Nanobody variants against the molybdopterin synthase sulfur carrier subunit

The nanobody covers a patch of the molybdopterin synthase sulfur carrier subunit made up of a beta strand, the loop leading into it, and a neighbouring helix with the loop that follows. Hydrophobic side chains lie among acidic ones across this surface. All structures and effects on binding described here come from computer modelling rather than measurement.

Target sequence: MSINVLFFARYSEAVGWDSLEVEGDFATVEDLRKTLAADPGFEVLNETSLMCARNQELCNLDEPLQAGDEVAFFPPVTGG

Starting nanobody (VHH) sequence: DVQLVESGGGLVQPGGSLRLSCAASESDFSLYNMAWYRQGPGEQRELVAVIKSNGDPEYADSVKGRFTISRDNAKNMVYLLMSNLRPEDTAVYYCNRFLGGPWGQGTQVTVSS

A model of the two together, with the target as the first chain:
């Protein structure tokens, strides 16, 4: 399946990409996250504070994925 | 099993151009998304460009507009045309399947006046 992945704020700066299309067998957002985080340059996606959204709606990492989905990864807005 | 041989690196002046080549020994090459990565001195390896099995390219922000990735499925080749090179592009460049596979030796690109 193909997923359009977006990176925002400091995650975009850390990985060097605003967006990236990723192909693979991803049942959930977590499957996508761990696959990317293992690739060189994407280690910031291992942060425990990482937030995600599927198709512009906030979600948990266990959110199911479908081909053509858009997934965003971003840091929290506030530290507290 | 994939074997990847990168070539075409060298010494070039800022503003110059180079074309890197990657020969893959994989019979199913046309089915894989391919990528170029690079590793500068004292730095971690980073993803530079991806070319999908269908030929669609994508680029890291730092190289958009300057680098062009392409492929020739008949010859099992991936290319990286680098234009308007800057000293920060100095690195060993590696070709690989996107999100997997073993690493080759790489090819050194040095941008210096």
């Amino acid at each position: 399946m193909s997923i359009n992945v977006l990176f925002f704020a400091r995650y975009s700066e850390a990985v060097g990409w605003d967006s990236l299309e990723v192909e693979g067998d991803f049942a959930t957002v977590e499957d996508l996250r761990k696959t990317l985080a293992a690739d060189p340059g994407f280690e910031v996606l291992n942060e425990t504070s990482l937030m995600c959204a599927r198709n512009q709606e906030l979600c948990n990492l266990d959110e199911p994925l479908q081909a053509g989905d858009e997934v965003a990864f971003f840091p929290p807005v506030t530290g507290g | 099993d994939v074997q990847l041989v990168e070539s075409g690196g060298g010494l070039v002046q800022p503003g110059g151009s180079l074309r890197l080549s990657c020969a893959a020994s994989e019979s199913d090459f046309s089915l894989y998304n391919m990528a170029w990565y690079r590793q500068g001195p004292g730095e971690q390896r980073e993803l530079v460009a991806v070319i999908k099995s269908n030929g669609d390219p994508e680029y890291a922000d730092s190289v958009k507009g300057r680098f062009t990735i392409s492929r020739d499925n008949a010859k099992n080749m991936v290319y990286l045309l680098m234009s308007n090179l800057r000293p920060e592009d100095t690195a060993v460049y590696y070709c690989n399947r996107f999100l997997g596979g073993p690493w080759g030796q790489g090819t050194q690109v040095t941008v210096s006046s």

Residues are numbered sequentially along each chain, without an antibody numbering scheme. In the starting model, the nanobody's Asn33, Lys52, Glu58 and Phe98 face the target strand from Leu20 to Glu23. Its Leu47, Ala60 and Asp61 meet target Trp17, while its Tyr37, Arg45, Leu99 and Trp103 cover target Asp39 and Pro40. Every change is made in the nanobody, and each mutant is built on and compared with the current lead, initially the starting design.

1. Phe98Pro is predicted to bind far worse. In the current lead, this CDR3 phenylalanine rests against target Leu20, a pairing of two hydrophobic side chains. Proline removes the aromatic ring and restricts the backbone, and either effect could matter. The mutant has no reliable modelled placement on the target, so its contacts cannot be read.

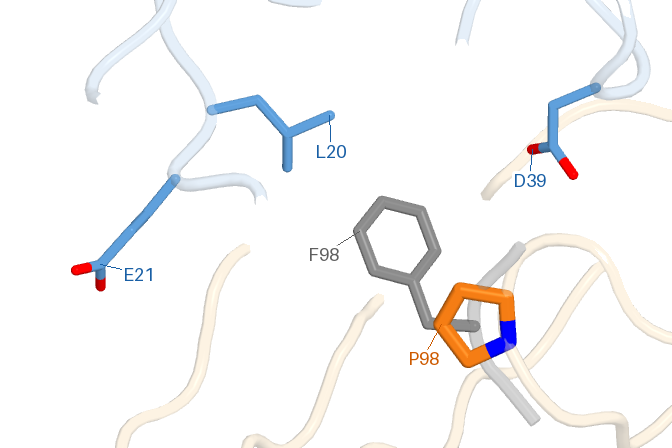
Phe98Pro, laid onto the earlier design's pose near target Leu20, Glu21 and Asp39, with the old side chain in gray, the new one in orange and target residues in blue. Here and below, any dashes link polar atoms that lie close in one sampled model; the text follows the consensus of the predictions, so the two can differ.

2. With Phe98Ala, predicted affinity falls sharply. Alanine has none of proline's backbone constraints, yet the binding mode again becomes uncertain. This points to the loss of the ring itself, since a methyl group is probably too short to cover target Leu20.

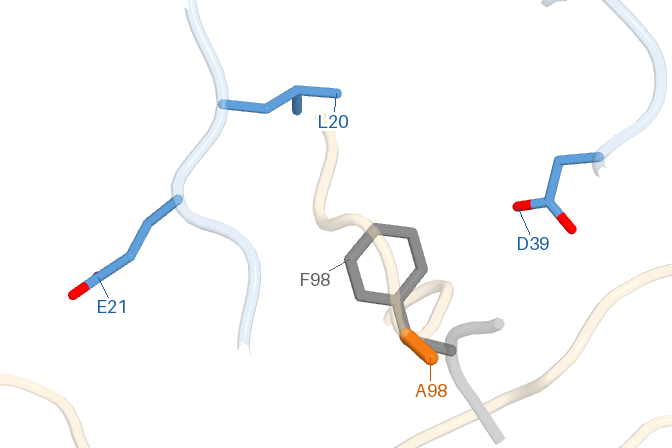
Phe98Ala, shown with target Leu20, Glu21 and Asp39.

3. Tyr59Leu and Phe98Arg together are predicted to weaken binding greatly. Tyr59 in CDR2 only grazes target Trp17 in the current lead, while arginine puts a charge where Phe98 meets target Leu20. No dependable complex emerges. The earlier mutants make position 98 the likelier cause, but the two changes are not separated.

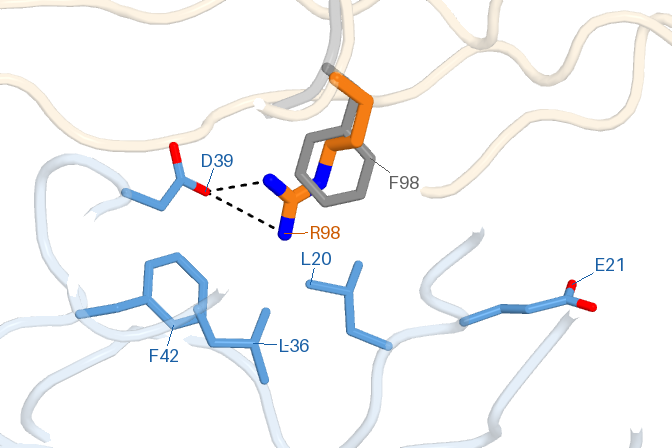
Phe98Arg, shown with target Leu20, Glu21, Leu36, Asp39 and Phe42.

4. For Asp56Ser, predicted affinity is higher. Neither aspartate nor serine at this CDR2 position keeps up a contact with the target, so the contacts do not explain the gain. Removing a negative charge may ease the approach to an acidic surface, or the loop may settle differently. This mutant becomes the current lead, and Ser56 is carried forward.

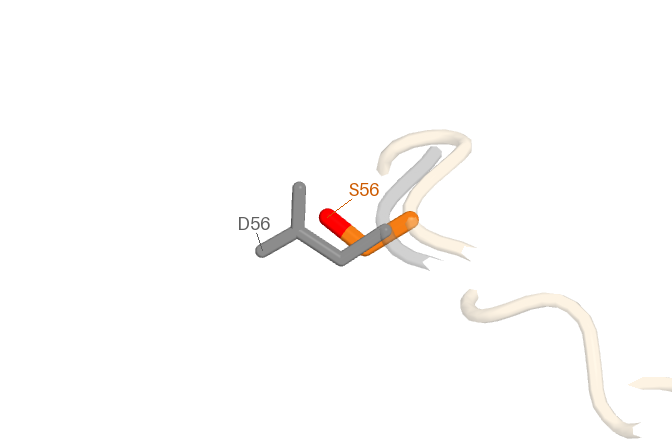
Asp56Ser, with no target residue close enough to be drawn.

5. Asn33Ser with Gly100Leu is predicted to bind much worse. Asn33 in CDR1 hydrogen bonds to target Glu23 in the current lead, and Gly100 in CDR3 lightly brushes target Asp39. Serine may not reach as far, and leucine adds bulk while restricting the backbone shapes open to glycine. The mutant's position on the target is uncertain, and either change could be responsible.

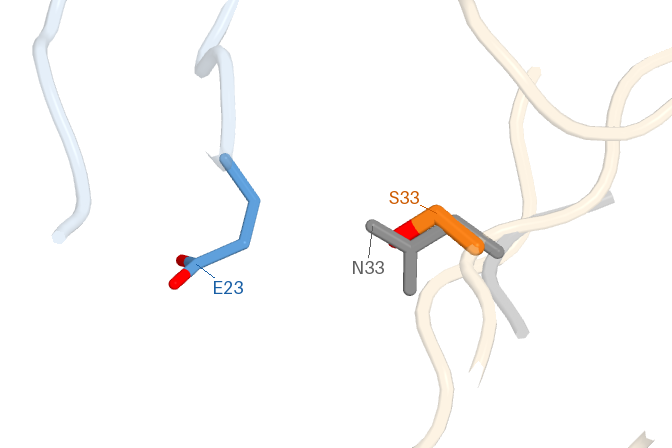
Asn33Ser, shown with target Glu23.

6. Glu58Tyr is predicted to be very harmful. The CDR2 glutamate lies against target Trp17, Leu20 and Glu21 and hydrogen bonds to the Glu21 backbone, although it also sits near that residue's negative charge. Tyrosine removes the charge conflict, but the complex can no longer be modelled with confidence. A bulky, rigid ring probably cannot fit this space and reproduce the backbone bond.

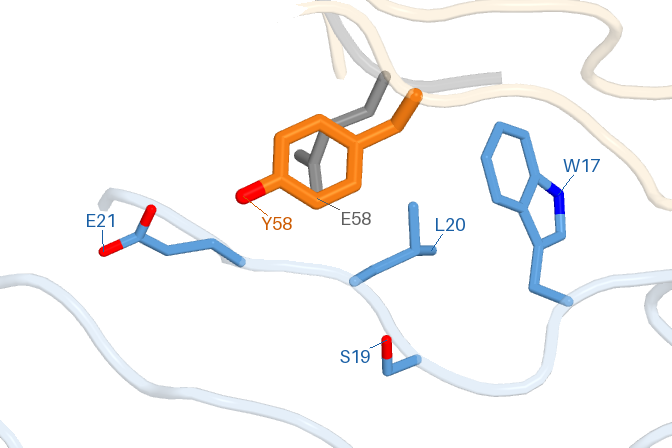
Glu58Tyr, shown with target Trp17, Ser19, Leu20 and Glu21.

7. When Glu58Asp is combined with Phe98Leu, predicted affinity is far lower. Aspartate keeps the negative charge but has less reach toward the backbone of target Glu21, and leucine replaces the ring beside target Leu20. No clear binding mode remains, and this pair alone cannot show which substitution matters more.

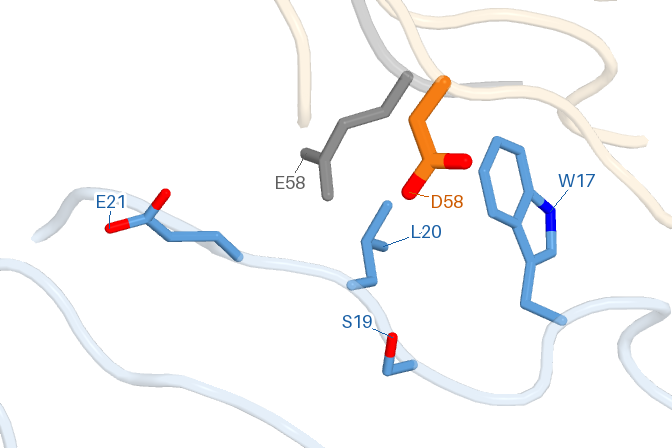
Glu58Asp, shown with target Trp17, Ser19, Leu20 and Glu21.

8. Phe98Tyr is predicted to weaken binding severely. The ring that meets target Leu20 is kept and only a hydroxyl is added, yet the mutant finds no reliable placement. The site may lack room for that group, or may bury it without a hydrogen-bonding partner. Being aromatic is evidently not enough here.

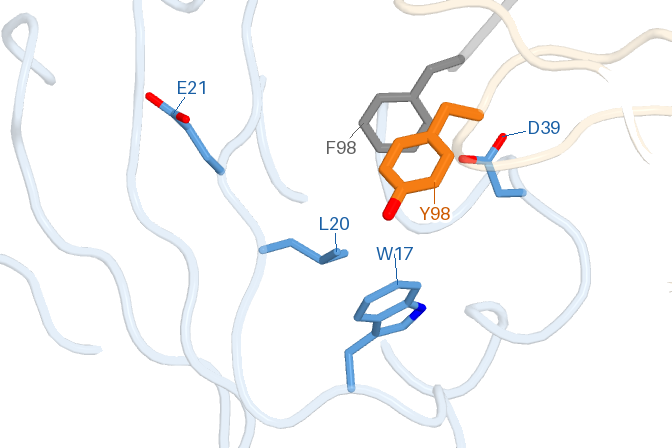
Phe98Tyr, shown with target Trp17, Leu20, Glu21 and Asp39.

9. With Phe98Leu alone, predicted affinity drops steeply. Leucine is hydrophobic, but shorter than phenylalanine and branched rather than flat, and the modelled complex is again uncertain. The contact with target Leu20 seems to depend on shape as well as hydrophobicity. This change could account for the result of mutant 7, leaving the effect of Asp58 unknown.

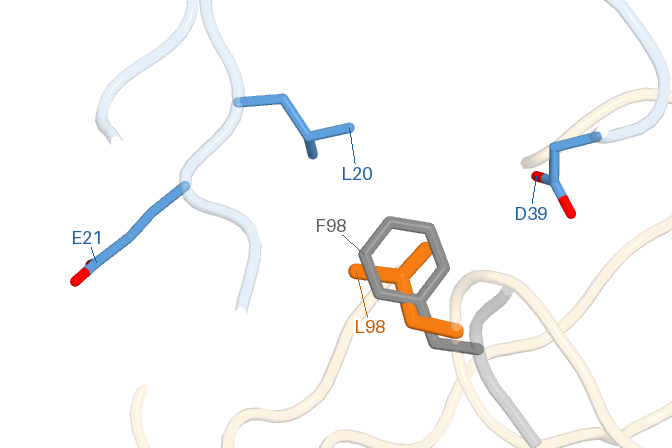
Phe98Leu, shown with target Leu20, Glu21 and Asp39.

10. Leu99Val is predicted to bind far worse. In the current lead, this CDR3 leucine leans on target Thr35 and Asp39, where the helix gives way to a loop. Valine is shorter and branches right next to the backbone, so it may both reach less well and disturb CDR3. The mutant gives no trustworthy arrangement in which to check this.

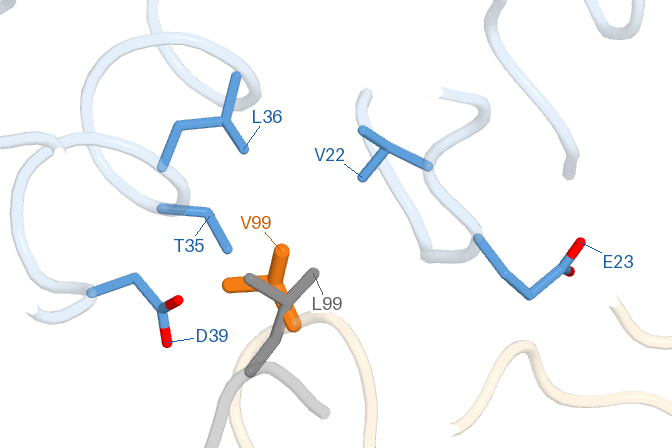
Leu99Val, shown with target Val22, Glu23, Thr35, Leu36 and Asp39.

11. Pairing Phe98Leu with Leu99Asn is predicted to be strongly harmful. The pair alters the CDR3 side chains that meet target Leu20, Thr35 and Asp39, and the binding mode becomes uncertain. Leu98 already causes a large predicted loss alone, so little can be said about the polar asparagine except that it does not compensate.

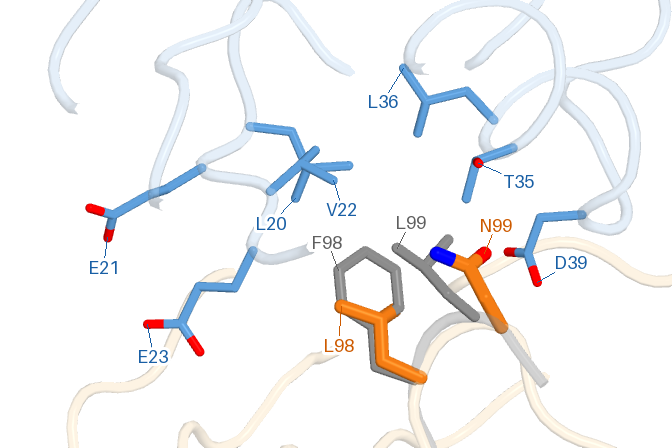
Leu99Asn and Phe98Leu, laid onto the earlier design's pose near target Leu20, Glu21, Val22, Glu23, Thr35, Leu36 and Asp39.

12. Asn33Met is predicted to be harmless, leaving affinity about the same. The hydrogen bond to target Glu23 gives way to methionine lying along target Val22 and Glu23. Elsewhere, the nanobody's Val50 gains contact with target Leu20 and its Lys52 with target Glu23, while its Glu58 loses contact with target Trp17. These shifts appear to balance, suggesting that the hydrogen bond is replaceable. The current lead stays, with Asn33.

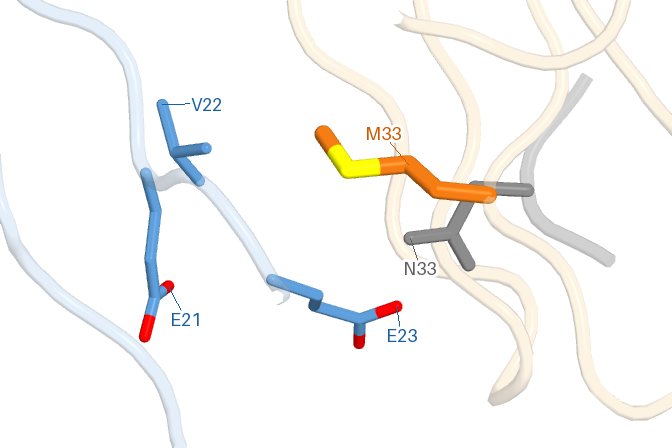
Asn33Met, shown with target Glu21, Val22 and Glu23.

13. For Leu99Ile plus Gly100Leu, predicted affinity is much lower. Isoleucine, like valine, branches next to the backbone and may sit poorly against target Thr35 and Asp39, while Leu100 may crowd the loop near that same aspartate. The complex is too uncertain to interpret. Gly100Leu has now appeared in two poorly ranked pairs, but has not been tested alone.

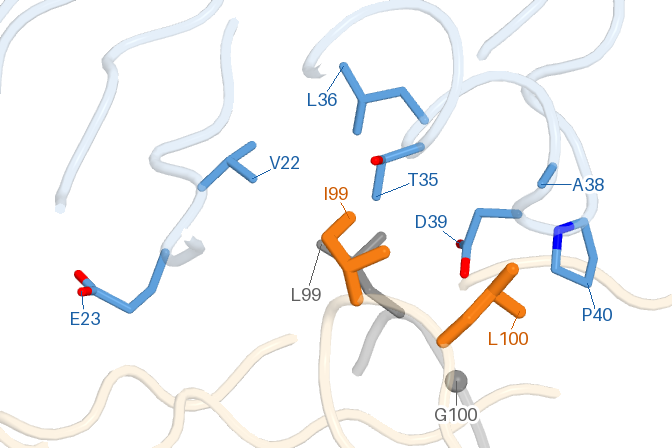
Leu99Ile and Gly100Leu, shown with target Val22, Glu23, Thr35, Leu36, Ala38, Asp39 and Pro40.

14. Asn33Asp and Lys52Leu together are predicted to strengthen binding. In CDR2, the salt bridge from Lys52 to target Glu21 is replaced by leucine resting on target Glu21 and Glu23. Asp33 still touches target Glu23, but trades a hydrogen bond for a close approach of like charges. Charge alone would argue against both changes. Leucine covering the nonpolar stems of the glutamates may outweigh those costs, though neither change is isolated. This mutant becomes the current lead, carrying Asp33, Leu52 and Ser56.

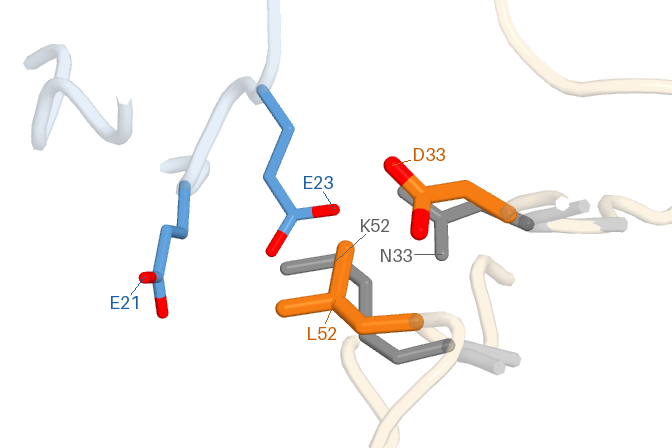
Lys52Leu and Asn33Asp, shown with target Glu21 and Glu23.

15. With Val50Ile, predicted affinity falls. The CDR2 valine makes only glancing contact with target Trp17 and Leu20. Isoleucine presses more firmly on Trp17, but the nanobody's Phe98 loses its contact with target Leu20. The extra carbon may shift the interface enough to trade an important contact for a less useful one, and Val50 is retained.

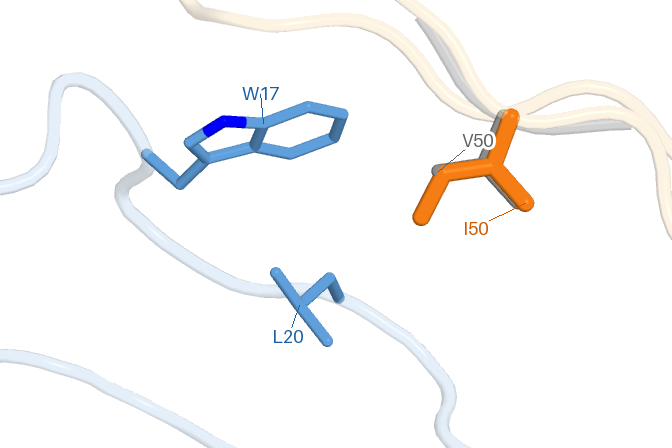
Val50Ile, shown with target Trp17 and Leu20.

16. Glu58Met with Phe98Asp is predicted to bind far worse. Methionine cannot reproduce the side-chain hydrogen bond to the backbone of target Glu21, and aspartate puts a negative charge beside hydrophobic target Leu20. No convincing placement results. Given the sensitivity of position 98, this says little about Met58 itself.

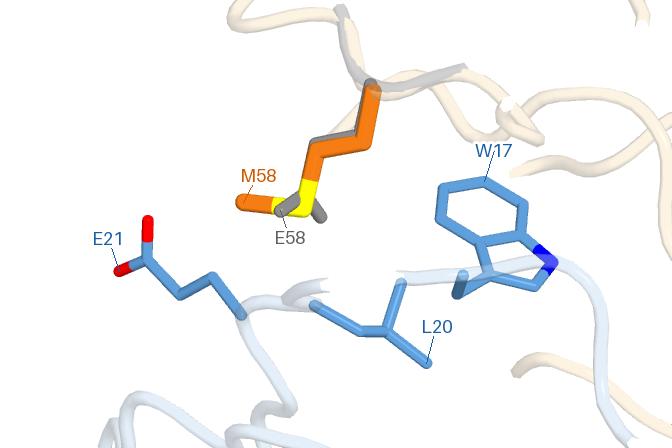
Glu58Met, laid onto the earlier design's pose near target Trp17, Leu20 and Glu21.

17. With Glu58Gln, predicted affinity rises. Glutamine keeps the contacts with target Trp17 and Glu21 and the hydrogen bond to the Glu21 backbone, although the contact with target Leu20 drops away. The likely benefit is that the repulsion from Glu21 disappears while, unlike with tyrosine, the side chain's length and shape are preserved. Gln58 joins the current lead.

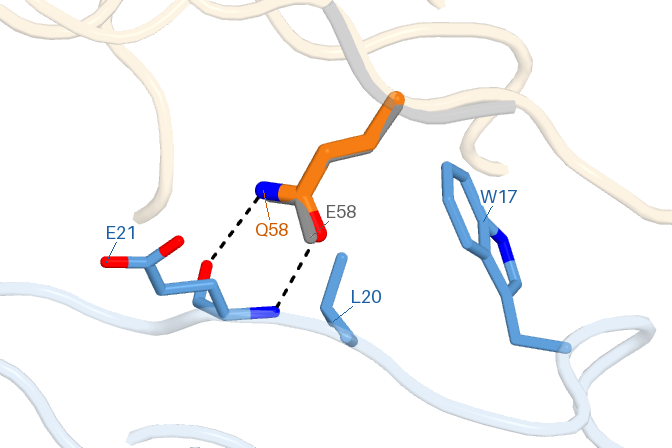
Glu58Gln, shown with target Trp17, Leu20 and Glu21.

18. Leu99Ser is predicted to weaken binding. Serine only skims target Thr35 and Asp39, where leucine made firm contact, and a new hydrogen bond from the nanobody's Ser53 to target Glu23 does not make up the difference. The predicted loss is milder than with valine on an earlier lead, so side-chain length is probably not the whole explanation at this position. Leu99 stays.

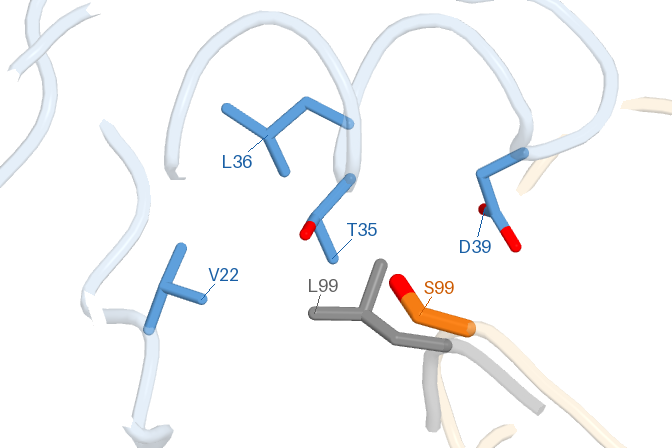
Leu99Ser, shown with target Val22, Thr35, Leu36 and Asp39.

19. Phe98Val together with Leu99Tyr is predicted to be very harmful. Tyr99 spreads across target Val22 and Leu36 as well as Thr35 and Asp39, but Val98 loses the contact with target Leu20 and forms no lasting replacement. The broader contact at position 99 apparently cannot offset the missing ring, though tyrosine's own effect is not isolated. The current lead is unchanged.

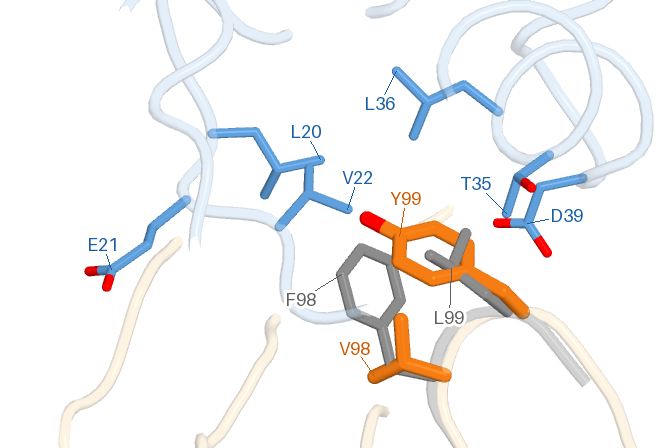
Leu99Tyr and Phe98Val, shown with target Leu20, Glu21, Val22, Thr35, Leu36 and Asp39.

The best design overall is mutant 17, which carries Asn33Asp, Lys52Leu, Asp56Ser and Glu58Gln. It is predicted to bind far better than the starting nanobody, and its interface is modelled with confidence.

Final nanobody sequence: DVQLVESGGGLVQPGGSLRLSCAASESDFSLYDMAWYRQGPGEQRELVAVILSNGSPQYADSVKGRFTISRDNAKNMVYLLMSNLRPEDTAVYYCNRFLGGPWGQGTQVTVSS

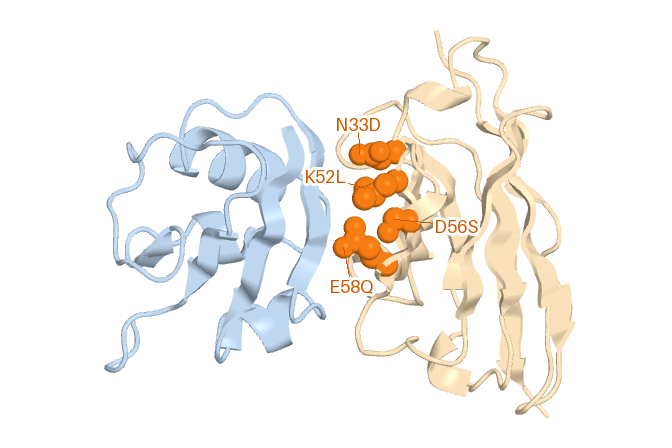
The whole final complex, with the target in pale blue, the nanobody in pale orange and the side chains that differ from the start as orange spheres.

For this target, the predictions favor a binder that keeps a close hydrophobic fit in CDR3. Position 98 prefers phenylalanine against target Leu20, as every mutant replacing it is predicted to bind far worse, even those with tyrosine or leucine alone. Position 99 prefers leucine against target Thr35 and Asp39, and valine and serine are best avoided there. Keeping Gly100 is prudent, though the evidence comes only from paired changes.

Along the acidic target strand, the predictions favor a neutral, slender hydrogen-bonding side chain at binder position 58, with glutamine ahead of glutamate and tyrosine far behind. Leu52 and Asp33 are favored as a pair over target Glu21 and Glu23, so a salt bridge there is not required. Serine is preferred to aspartate at position 56 despite making no steady contact, and position 50 is better left as valine than enlarged to isoleucine.

The rest of the modelled interface rests on binder residues that were never varied, so their importance is inferred from contacts alone. Leu47, Ala60 and Asp61 surround target Trp17, with Leu47 also reaching target Leu20 and Phe42. Tyr37, Arg45 and Trp103 cover target Pro40, and Tyr37 hydrogen bonds to target Asp39. Above all, the predictions argue against adding contact elsewhere at the expense of the binder's Phe98 meeting target Leu20.